# Side-chain substitutions in an antibody Fv directed at a bacterial acyltransferase

The target is a bacterial acyltransferase, or possibly one domain of it: MITPSELISFPGGRLEIGNSVYINRGTTISAFKSVTIGNNCQIGTHCIITDNDLHSAEDHLARPESRPVVIEDDTWLGTRVIVLKGVTIGRGSSIGAGSVVTRSIPRHSIAAGVPARVIRRLETR

The starting binder is an antibody Fv: VH: QVQLVQSGPEVKKPGTSMKISCKASGFTFSDYGIQWVRQARGQRLEWIGWILVGVNLKNYAQKFQERVTITRDMSTSTAYMELSSLRSEDTAVYYCAAISTDDDLKEYWGQGTLVTVSS VL: DIQMTQSPSSLSASVGDRVTITCRASQSGISNYNWYQQKPGRAPKLLIYAISNLQSGVPSRFSGSGSGTDFTLTISSLQPEDFATYYCQQQYGSTSTFGQGTKLEIK

In silico complex, binder last:
Amino acid sequence: MITPSELISFPGGRLEIGNSVYINRGTTISAFKSVTIGNNCQIGTHCIITDNDLHSAEDHLARPESRPVVIEDDTWLGTRVIVLKGVTIGRGSSIGAGSVVTRSIPRHSIAAGVPARVIRRLETR
Amino acid sequence: QVQLVQSGPEVKKPGTSMKISCKASGFTFSDYGIQWVRQARGQRLEWIGWILVGVNLKNYAQKFQERVTITRDMSTSTAYMELSSLRSEDTAVYYCAAISTDDDLKEYWGQGTLVTVSS
Amino acid sequence: DIQMTQSPSSLSASVGDRVTITCRASQSGISNYNWYQQKPGRAPKLLIYAISNLQSGVPSRFSGSGSGTDFTLTISSLQPEDFATYYCQQQYGSTSTFGQGTKLEIK
Repeated sequence: MITPSELISFPGGRLEIGNSVYINRGTTISAFKSVTIGNNCQIGTHCIITDNDLHSAEDHLARPESRPVVIEDDTWLGTRVIVLKGVTIGRGSSIGAGSVVTRSIPRHSIAAGVPARVIRRLETR
Repeated sequence: QVQLVQSGPEVKKPGTSMKISCKASGFTFSDYGIQWVRQARGQRLEWIGWILVGVNLKNYAQKFQERVTITRDMSTSTAYMELSSLRSEDTAVYYCAAISTDDDLKEYWGQGTLVTVSS
Repeated sequence: DIQMTQSPSSLSASVGDRVTITCRASQSGISNYNWYQQKPGRAPKLLIYAISNLQSGVPSRFSGSGSGTDFTLTISSLQPEDFATYYCQQQYGSTSTFGQGTKLEIK
């Protein structure tokens, strides 16, 4: 874990990061409830991983619930990927640059787009 | 009933700004992205940018980066796109579109707003 | 900039014909590709998302395929309502780029 990034765990929040995780510069991880990153993950530059919505001061009255985010082992996120609340990115998956992940991604999958959708499944054992 | 209703057509002089509204109804506004696309007469679709409403995150196409501002108002479920320093080549129909995260990836498009820039 | 080369730029065909439209991206990388239909005076309509998935409510005569930088929209048996302009769209790096369009006309 090696770069200028913002890793924020708020009071009552939990941020867990496994072994051999690389988080590139400019990435923000915000844990209001729970964010878990498994082993051997690679996170690109300027990603946003958040388990809750971000608000301006004038929007604070519309605050929605937080929901845990899980990035399972051996996951690769391209540059500028956004992972939203309640998402699980399954083991061994890759997320294309600039994707917005609004729903969970199955294991051993390649996903891309806004919103991200699976574009290819990798063979599994 | 899901709808995106855009503000009406505009005629503008070069060097001024225009701002189009896109009012959403019939879905949870905060769970959507709103993208903006324009099309000049006889031309291809041209992507301008988007806003992810719930987290207020934005990105713009390079071409528009210095002139476009996309915003939203949560209390009225309305997205806005403002383009400054207008030129005649900005004459186009401007669309907003909501990118749904429902099971079948539904997209909802506004009716379009014609903006005419002439001296 | 990523370039999307769509081919052909226009096409004349008859009802019942099989039609193929191609789209080539100038850059590789993990990217999403969609296909849109647009009729004059109307907003675009999503046909195919994530390369090959048919959008709900779109007839099964439409299909998408491709890999790498080459992507194809196929209409297996052309119907009168299919005469329109078709666009491919790439989503990469937080931005989106449309092809120049293919106008499908009645022969």

The site is a largely nonpolar surface of loops and short strands, bordered by arginines. The heavy chain covers target Ile82 and Val100 with CDR-H2, and target Val114 and Pro115 with CDR-H3. The light chain lies along target residues 110 to 119 and forms hydrogen bonds with the backbone at Ala97 and Val114.

All structures and binding changes described here are computed predictions, not measurements. Each variant is compared with the parent, the best design up to that point, and numbering is sequential along each chain.

## Light-chain Gly93Glu

Carrying glutamate in place of light-chain Gly93, the binder is predicted to attach about as firmly as the parent. This CDR-L3 residue keeps its backbone hydrogen bond with target Ala97 and now packs against it too. The position evidently has room for a side chain, but the parent is retained.

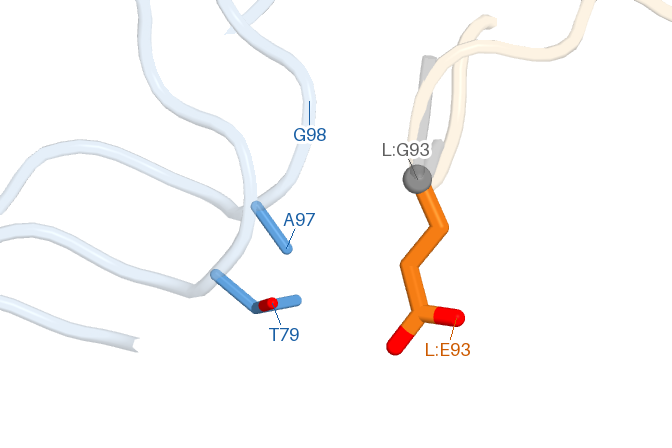
Glutamate in place of light-chain Gly93, with the old residue gray, the new one orange and target Thr79, Ala97 and Gly98 blue. These views use one predicted model apiece and draw its polar contacts as dashes; a bond that most other predictions lack is treated as absent in the text.

## Heavy-chain Leu52Glu and Thr101Pro

With glutamate in place of heavy-chain Leu52 and proline in place of heavy-chain Thr101, predicted affinity falls sharply. The leucine covers target Ile82 and Val100 in the parent, and the threonine meets target Thr102. The variant cannot be placed reliably. Burying a charge against nonpolar residues or constraining CDR-H3 could each be responsible.

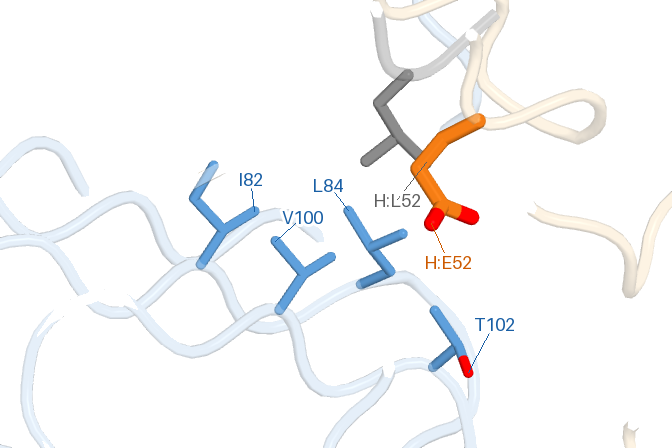
Glutamate in place of heavy-chain Leu52, near target Ile82, Leu84 and Val100.

## Heavy-chain Leu52Ile and Asp102Asn

In the variant with isoleucine in place of heavy-chain Leu52 and asparagine in place of heavy-chain Asp102, predicted recognition roughly equals the parent's. Isoleucine stays on target Val100 but leaves Ile82, while asparagine, like aspartate, only grazes target Arg103. Preserving nonpolar character at position 52 may explain the tolerance. Neither substitution is kept.

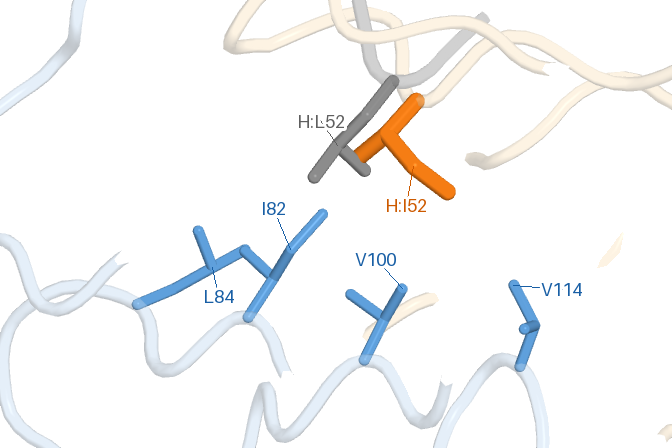
Isoleucine in place of heavy-chain Leu52, near target Ile82, Leu84 and Val100.

## Light-chain Asn32His and Ala50Trp

Once histidine is introduced in place of light-chain Asn32 and tryptophan in place of light-chain Ala50, the modelled interaction weakens greatly. The original residues lie against target Ala112 and Gly113 and beside target residues 117 to 119, respectively. No dependable pose emerges, perhaps because the rings need more space than this surface allows.

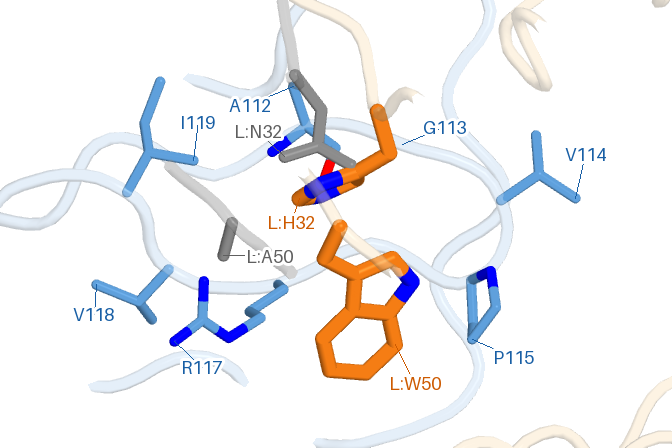
Histidine and tryptophan in place of light-chain Asn32 and Ala50, near target Ala112, Gly113 and Ile119.

## Heavy-chain Gly54Pro

Relative to the parent, proline in place of heavy-chain Gly54 makes a roughly equivalent binder in the prediction. Both residues merely brush target Asp53 and Leu54, so this edge of CDR-H2 appears to tolerate stiffening. The parent stands.

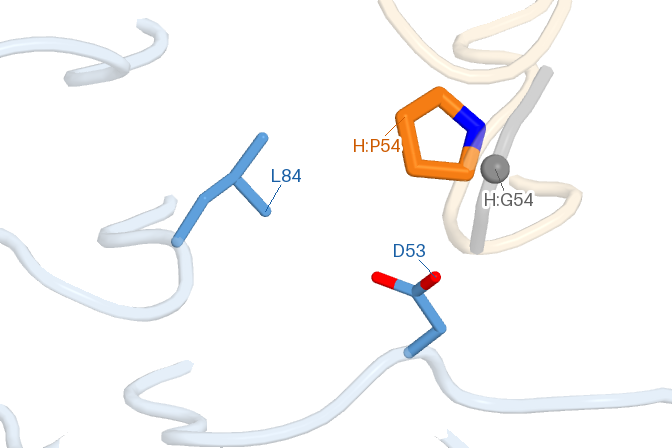
Proline in place of heavy-chain Gly54, near target Asp53 and Leu84.

## Heavy-chain Leu57Phe and light-chain Asn32Leu

Carrying phenylalanine in place of heavy-chain Leu57 and leucine in place of light-chain Asn32, the binder is expected to attach far less firmly. Both sites already touch the target, the first at Ile48 and Ile82 and the second at Ala112 and Gly113. The new arrangement is uncertain, and either replacement might spoil a close fit.

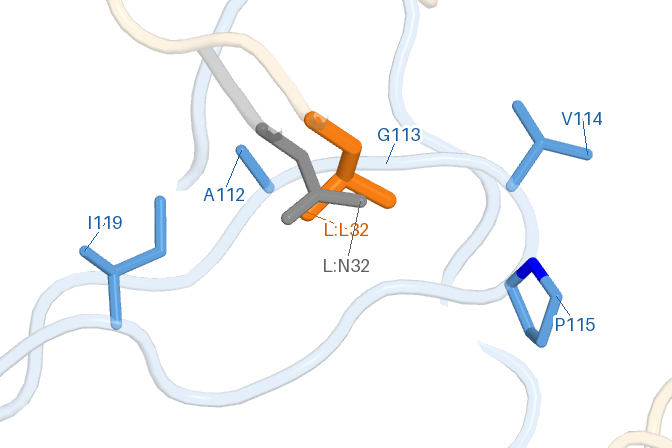
Leucine in place of light-chain Asn32, near target Ala112, Gly113 and Ile119.

## Light-chain Gln91Tyr and Ser94Tyr

With tyrosines in place of light-chain Gln91 and Ser94, computed affinity drops steeply. In the parent, the glutamine packs against target Gly113 and hydrogen-bonds to the Val114 backbone, while the serine sits loosely near target Gly98. Losing that bond or crowding CDR-L3 is plausible, but no trustworthy pose is available to decide.

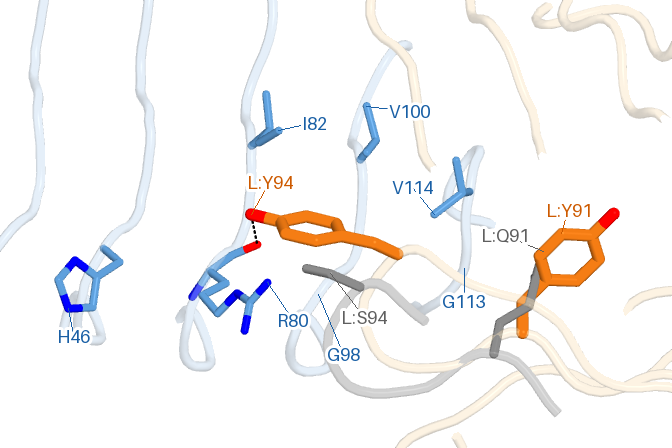
Tyrosines in place of light-chain Gln91 and Ser94, near target Gly98, Gly113 and Val114.

## Light-chain Asn32Gly and Tyr49Phe

In the variant with glycine in place of light-chain Asn32 and phenylalanine in place of light-chain Tyr49, predicted recognition is poorer than the parent's. The framework ring still lies on target Arg117, but glycine scarcely reaches target Ala112 and Gly113. Lost packing at position 32 is the likelier cause, although neither change is tested alone.

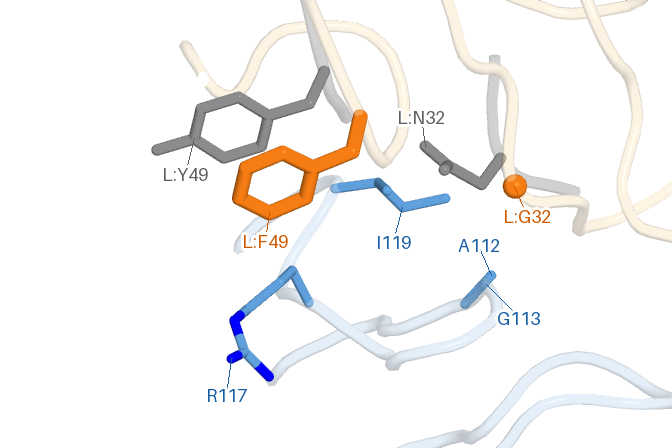
Glycine and phenylalanine in place of light-chain Asn32 and Tyr49, near target Ala112, Gly113 and Arg117.

## Heavy-chain Asp102Glu and light-chain Gly93Tyr

Once glutamate is introduced in place of heavy-chain Asp102 and tyrosine in place of light-chain Gly93, the predicted interaction strengthens. Tyrosine preserves the backbone bond with target Ala97 and packs against both it and Thr79. Glutamate only skims target Arg103, though neighbouring heavy-chain Asp103 now packs against that arginine, and heavy-chain Gly54 gains a backbone bond with target Leu54. The ring's broader coverage may help, but the credit belongs to the pair. This variant becomes the parent.

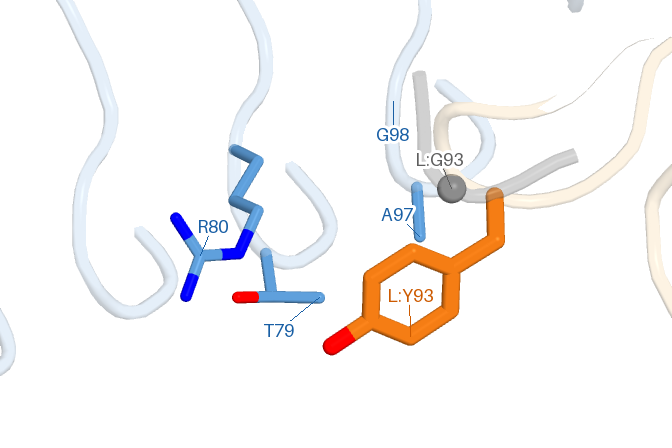
Tyrosine in place of light-chain Gly93, near target Thr79, Arg80 and Ala97.

## Light-chain Ser94Phe

Relative to the new parent, phenylalanine in place of light-chain Ser94 makes a much poorer predicted binder. Whereas serine hardly meets the target, the ring packs against target Ile82 and Val100, and its backbone bonds with Gly98. Heavy-chain Met74 loses contact with target His55, but the contacts do not explain so large a decline.

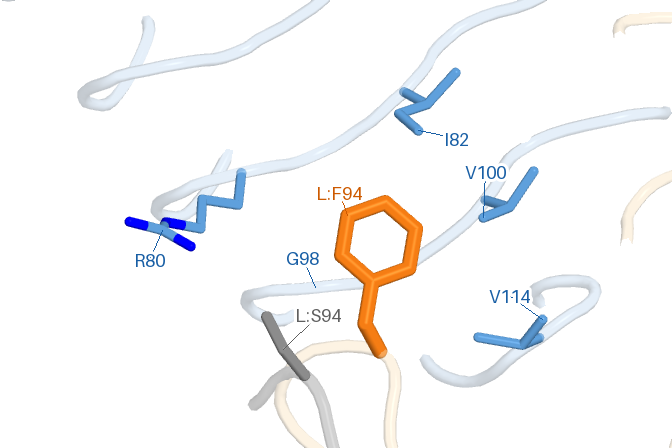
Phenylalanine in place of light-chain Ser94, near target Ile82, Gly98 and Val100.

## Heavy-chain Leu57Ser and Asp103Glu

Carrying serine in place of heavy-chain Leu57 and glutamate in place of heavy-chain Asp103, the binder is predicted to attach much less firmly. Serine is too small to cover target Ile48 and Ile82, and glutamate loses the aspartate's salt bridge with target Arg103 despite having the same charge. Either loss could contribute.

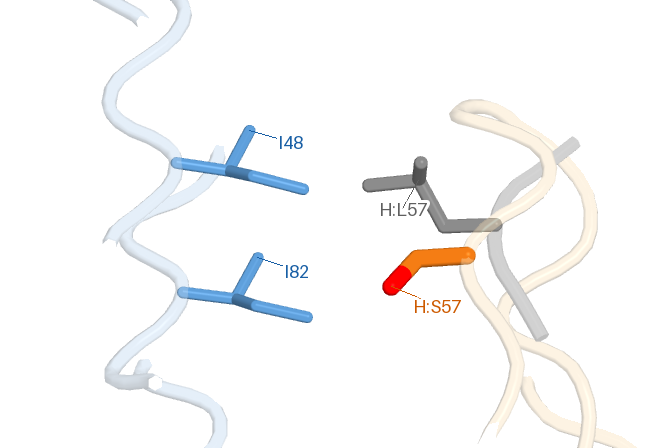
Serine in place of heavy-chain Leu57, near target Ile48 and Ile82.

## Heavy-chain Leu52Ile and light-chain Gln91His

With isoleucine in place of heavy-chain Leu52 and histidine in place of light-chain Gln91, modelled affinity falls a long way, and the binding geometry is unresolved. Isoleucine is tolerated in an earlier background, so suspicion falls on histidine, which may fail to reproduce the glutamine's bond to the target Val114 backbone.

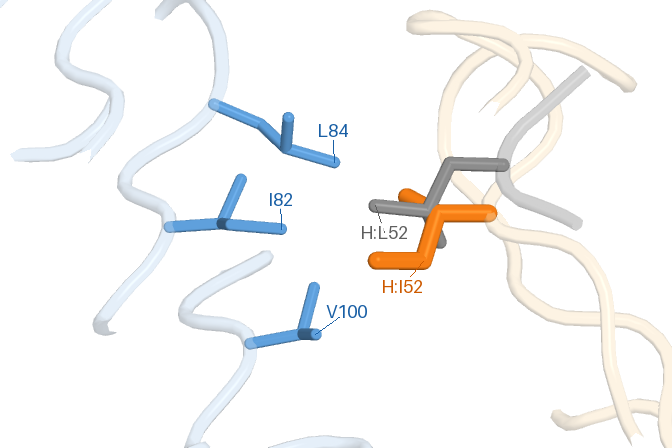
Isoleucine in place of heavy-chain Leu52, near target Ile82, Leu84 and Val100.

## Heavy-chain Gly54Ser and Ser100Glu

In the variant with serine in place of heavy-chain Gly54 and glutamate in place of heavy-chain Ser100, computed recognition is poorer than the parent's. Position 54 trades its backbone bond with target Leu54 for one with His55, and the glutamate only approaches target Arg117. Heavy-chain Glu102 gains a salt bridge with target Arg67, but heavy-chain Asp103 loses its own with Arg103, possibly an unfavourable exchange.

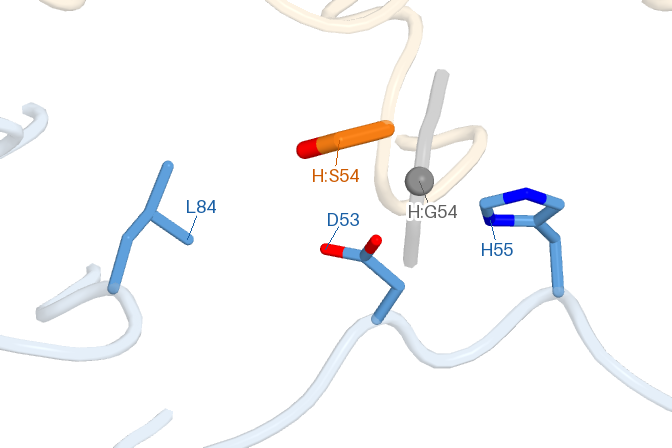
Serine in place of heavy-chain Gly54, near target Asp53, His55 and Leu84.

## Heavy-chain Gly54Phe

Once phenylalanine is introduced in place of heavy-chain Gly54, the predicted interaction weakens. The residue packs against target Asp53 and bonds with His55 instead of Leu54. Meanwhile, heavy-chain Trp50 and Leu52 lose contact with target Val100 and Ile82, respectively. The ring may displace CDR-H2 at a cost that new CDR-H3 contacts do not repay.

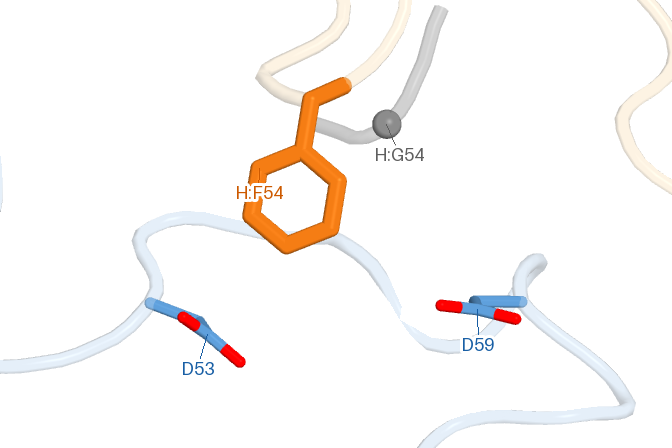
Phenylalanine in place of heavy-chain Gly54, near target Asp53 and Asp59, with the old binder superimposed on the new pose.

## Heavy-chain Gly33Val

Relative to the parent, valine in place of heavy-chain Gly33 makes a better predicted binder. Glycine at this CDR-H1 position has no consistent contact, whereas valine packs against target Val114 and Pro115, probably filling a nonpolar gap. Heavy-chain Thr101 also gains a hydrogen bond with target Thr102, and heavy-chain Glu102 a salt bridge with target Arg103. Although CDR-H2 loses its backbone bond with target Leu54, this variant becomes the parent.

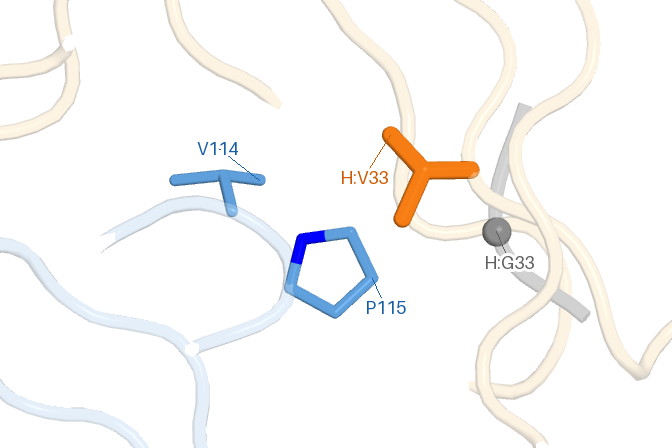
Valine in place of heavy-chain Gly33, near target Val114 and Pro115.

## Light-chain Ser94Phe and Ser96Phe

Carrying phenylalanines in place of light-chain Ser94 and Ser96, the binder is predicted to attach more firmly. Position 94, previously confined to target Gly98, keeps a hydrogen bond there and spreads over Arg80, Ile82 and Val100. Position 96, previously without a stable contact, reaches target Val114. Heavy-chain Trp50 and Leu52 withdraw from target Val100, suggesting that the light chain takes over this patch.

Both substitutions are kept. Since light-chain Phe94 alone is strongly unfavourable in the earlier parent, its acceptance here may depend on light-chain Phe96, heavy-chain Val33 or both.

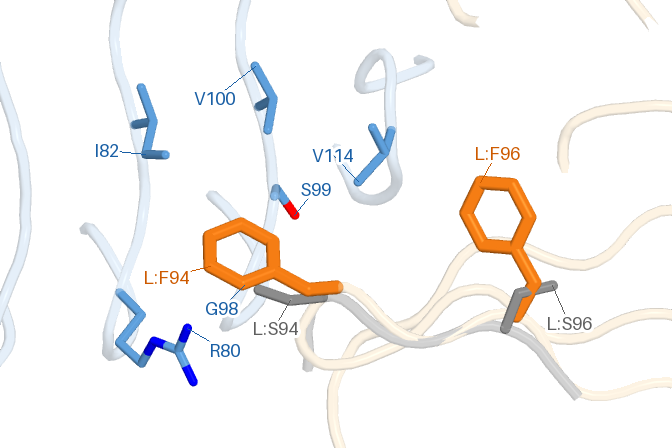
Phenylalanines in place of light-chain Ser94 and Ser96, near target Arg80, Ile82, Val100 and Val114.

## The resulting design

This last variant is the best overall, with a confidently modelled interface and predicted binding far stronger than at the start. It carries heavy-chain Val33 and Glu102 and light-chain Tyr93, Phe94 and Phe96.

Its sequence is: VH: QVQLVQSGPEVKKPGTSMKISCKASGFTFSDYVIQWVRQARGQRLEWIGWILVGVNLKNYAQKFQERVTITRDMSTSTAYMELSSLRSEDTAVYYCAAISTEDDLKEYWGQGTLVTVSS VL: DIQMTQSPSSLSASVGDRVTITCRASQSGISNYNWYQQKPGRAPKLLIYAISNLQSGVPSRFSGSGSGTDFTLTISSLQPEDFATYYCQQQYYFTFTFGQGTKLEIK

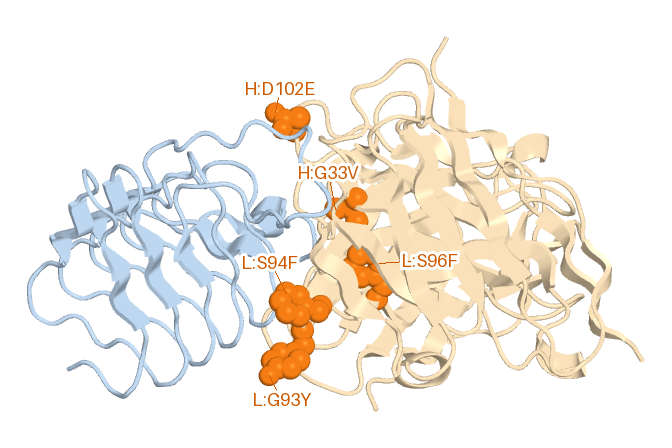
The final complex, with the target pale blue, the binder pale orange and side chains that differ from the start as orange spheres.

## What the target asks of a binder

The predictions favour nonpolar coverage of two target patches. Val114 and Pro115 suit a compact valine at heavy-chain position 33, alongside heavy-chain Trp50 and Ile99 and light-chain Phe96. Ile82 and Val100 suit heavy-chain Leu57 and, in the final context only, light-chain Phe94. Nearby, light-chain Tyr93 covers target Thr79, Arg80 and Ala97.

The favoured designs also retain light-chain Gln91 for its bond to the target Val114 backbone, light-chain Asn32 against target Ala112, and an acidic CDR-H3 side chain paired with target Arg103.

The predictions discourage phenylalanine at heavy-chain position 54 and light-chain Phe94 on its own. More tentatively, because the evidence comes from paired substitutions, they disfavour replacing light-chain Asn32 or Gln91 or heavy-chain Leu57, placing charge at heavy-chain position 52, and adding bulk at light-chain position 50. Filling empty space is generally tolerated better than altering residues that already fit, but added contacts alone do not ensure a predicted gain.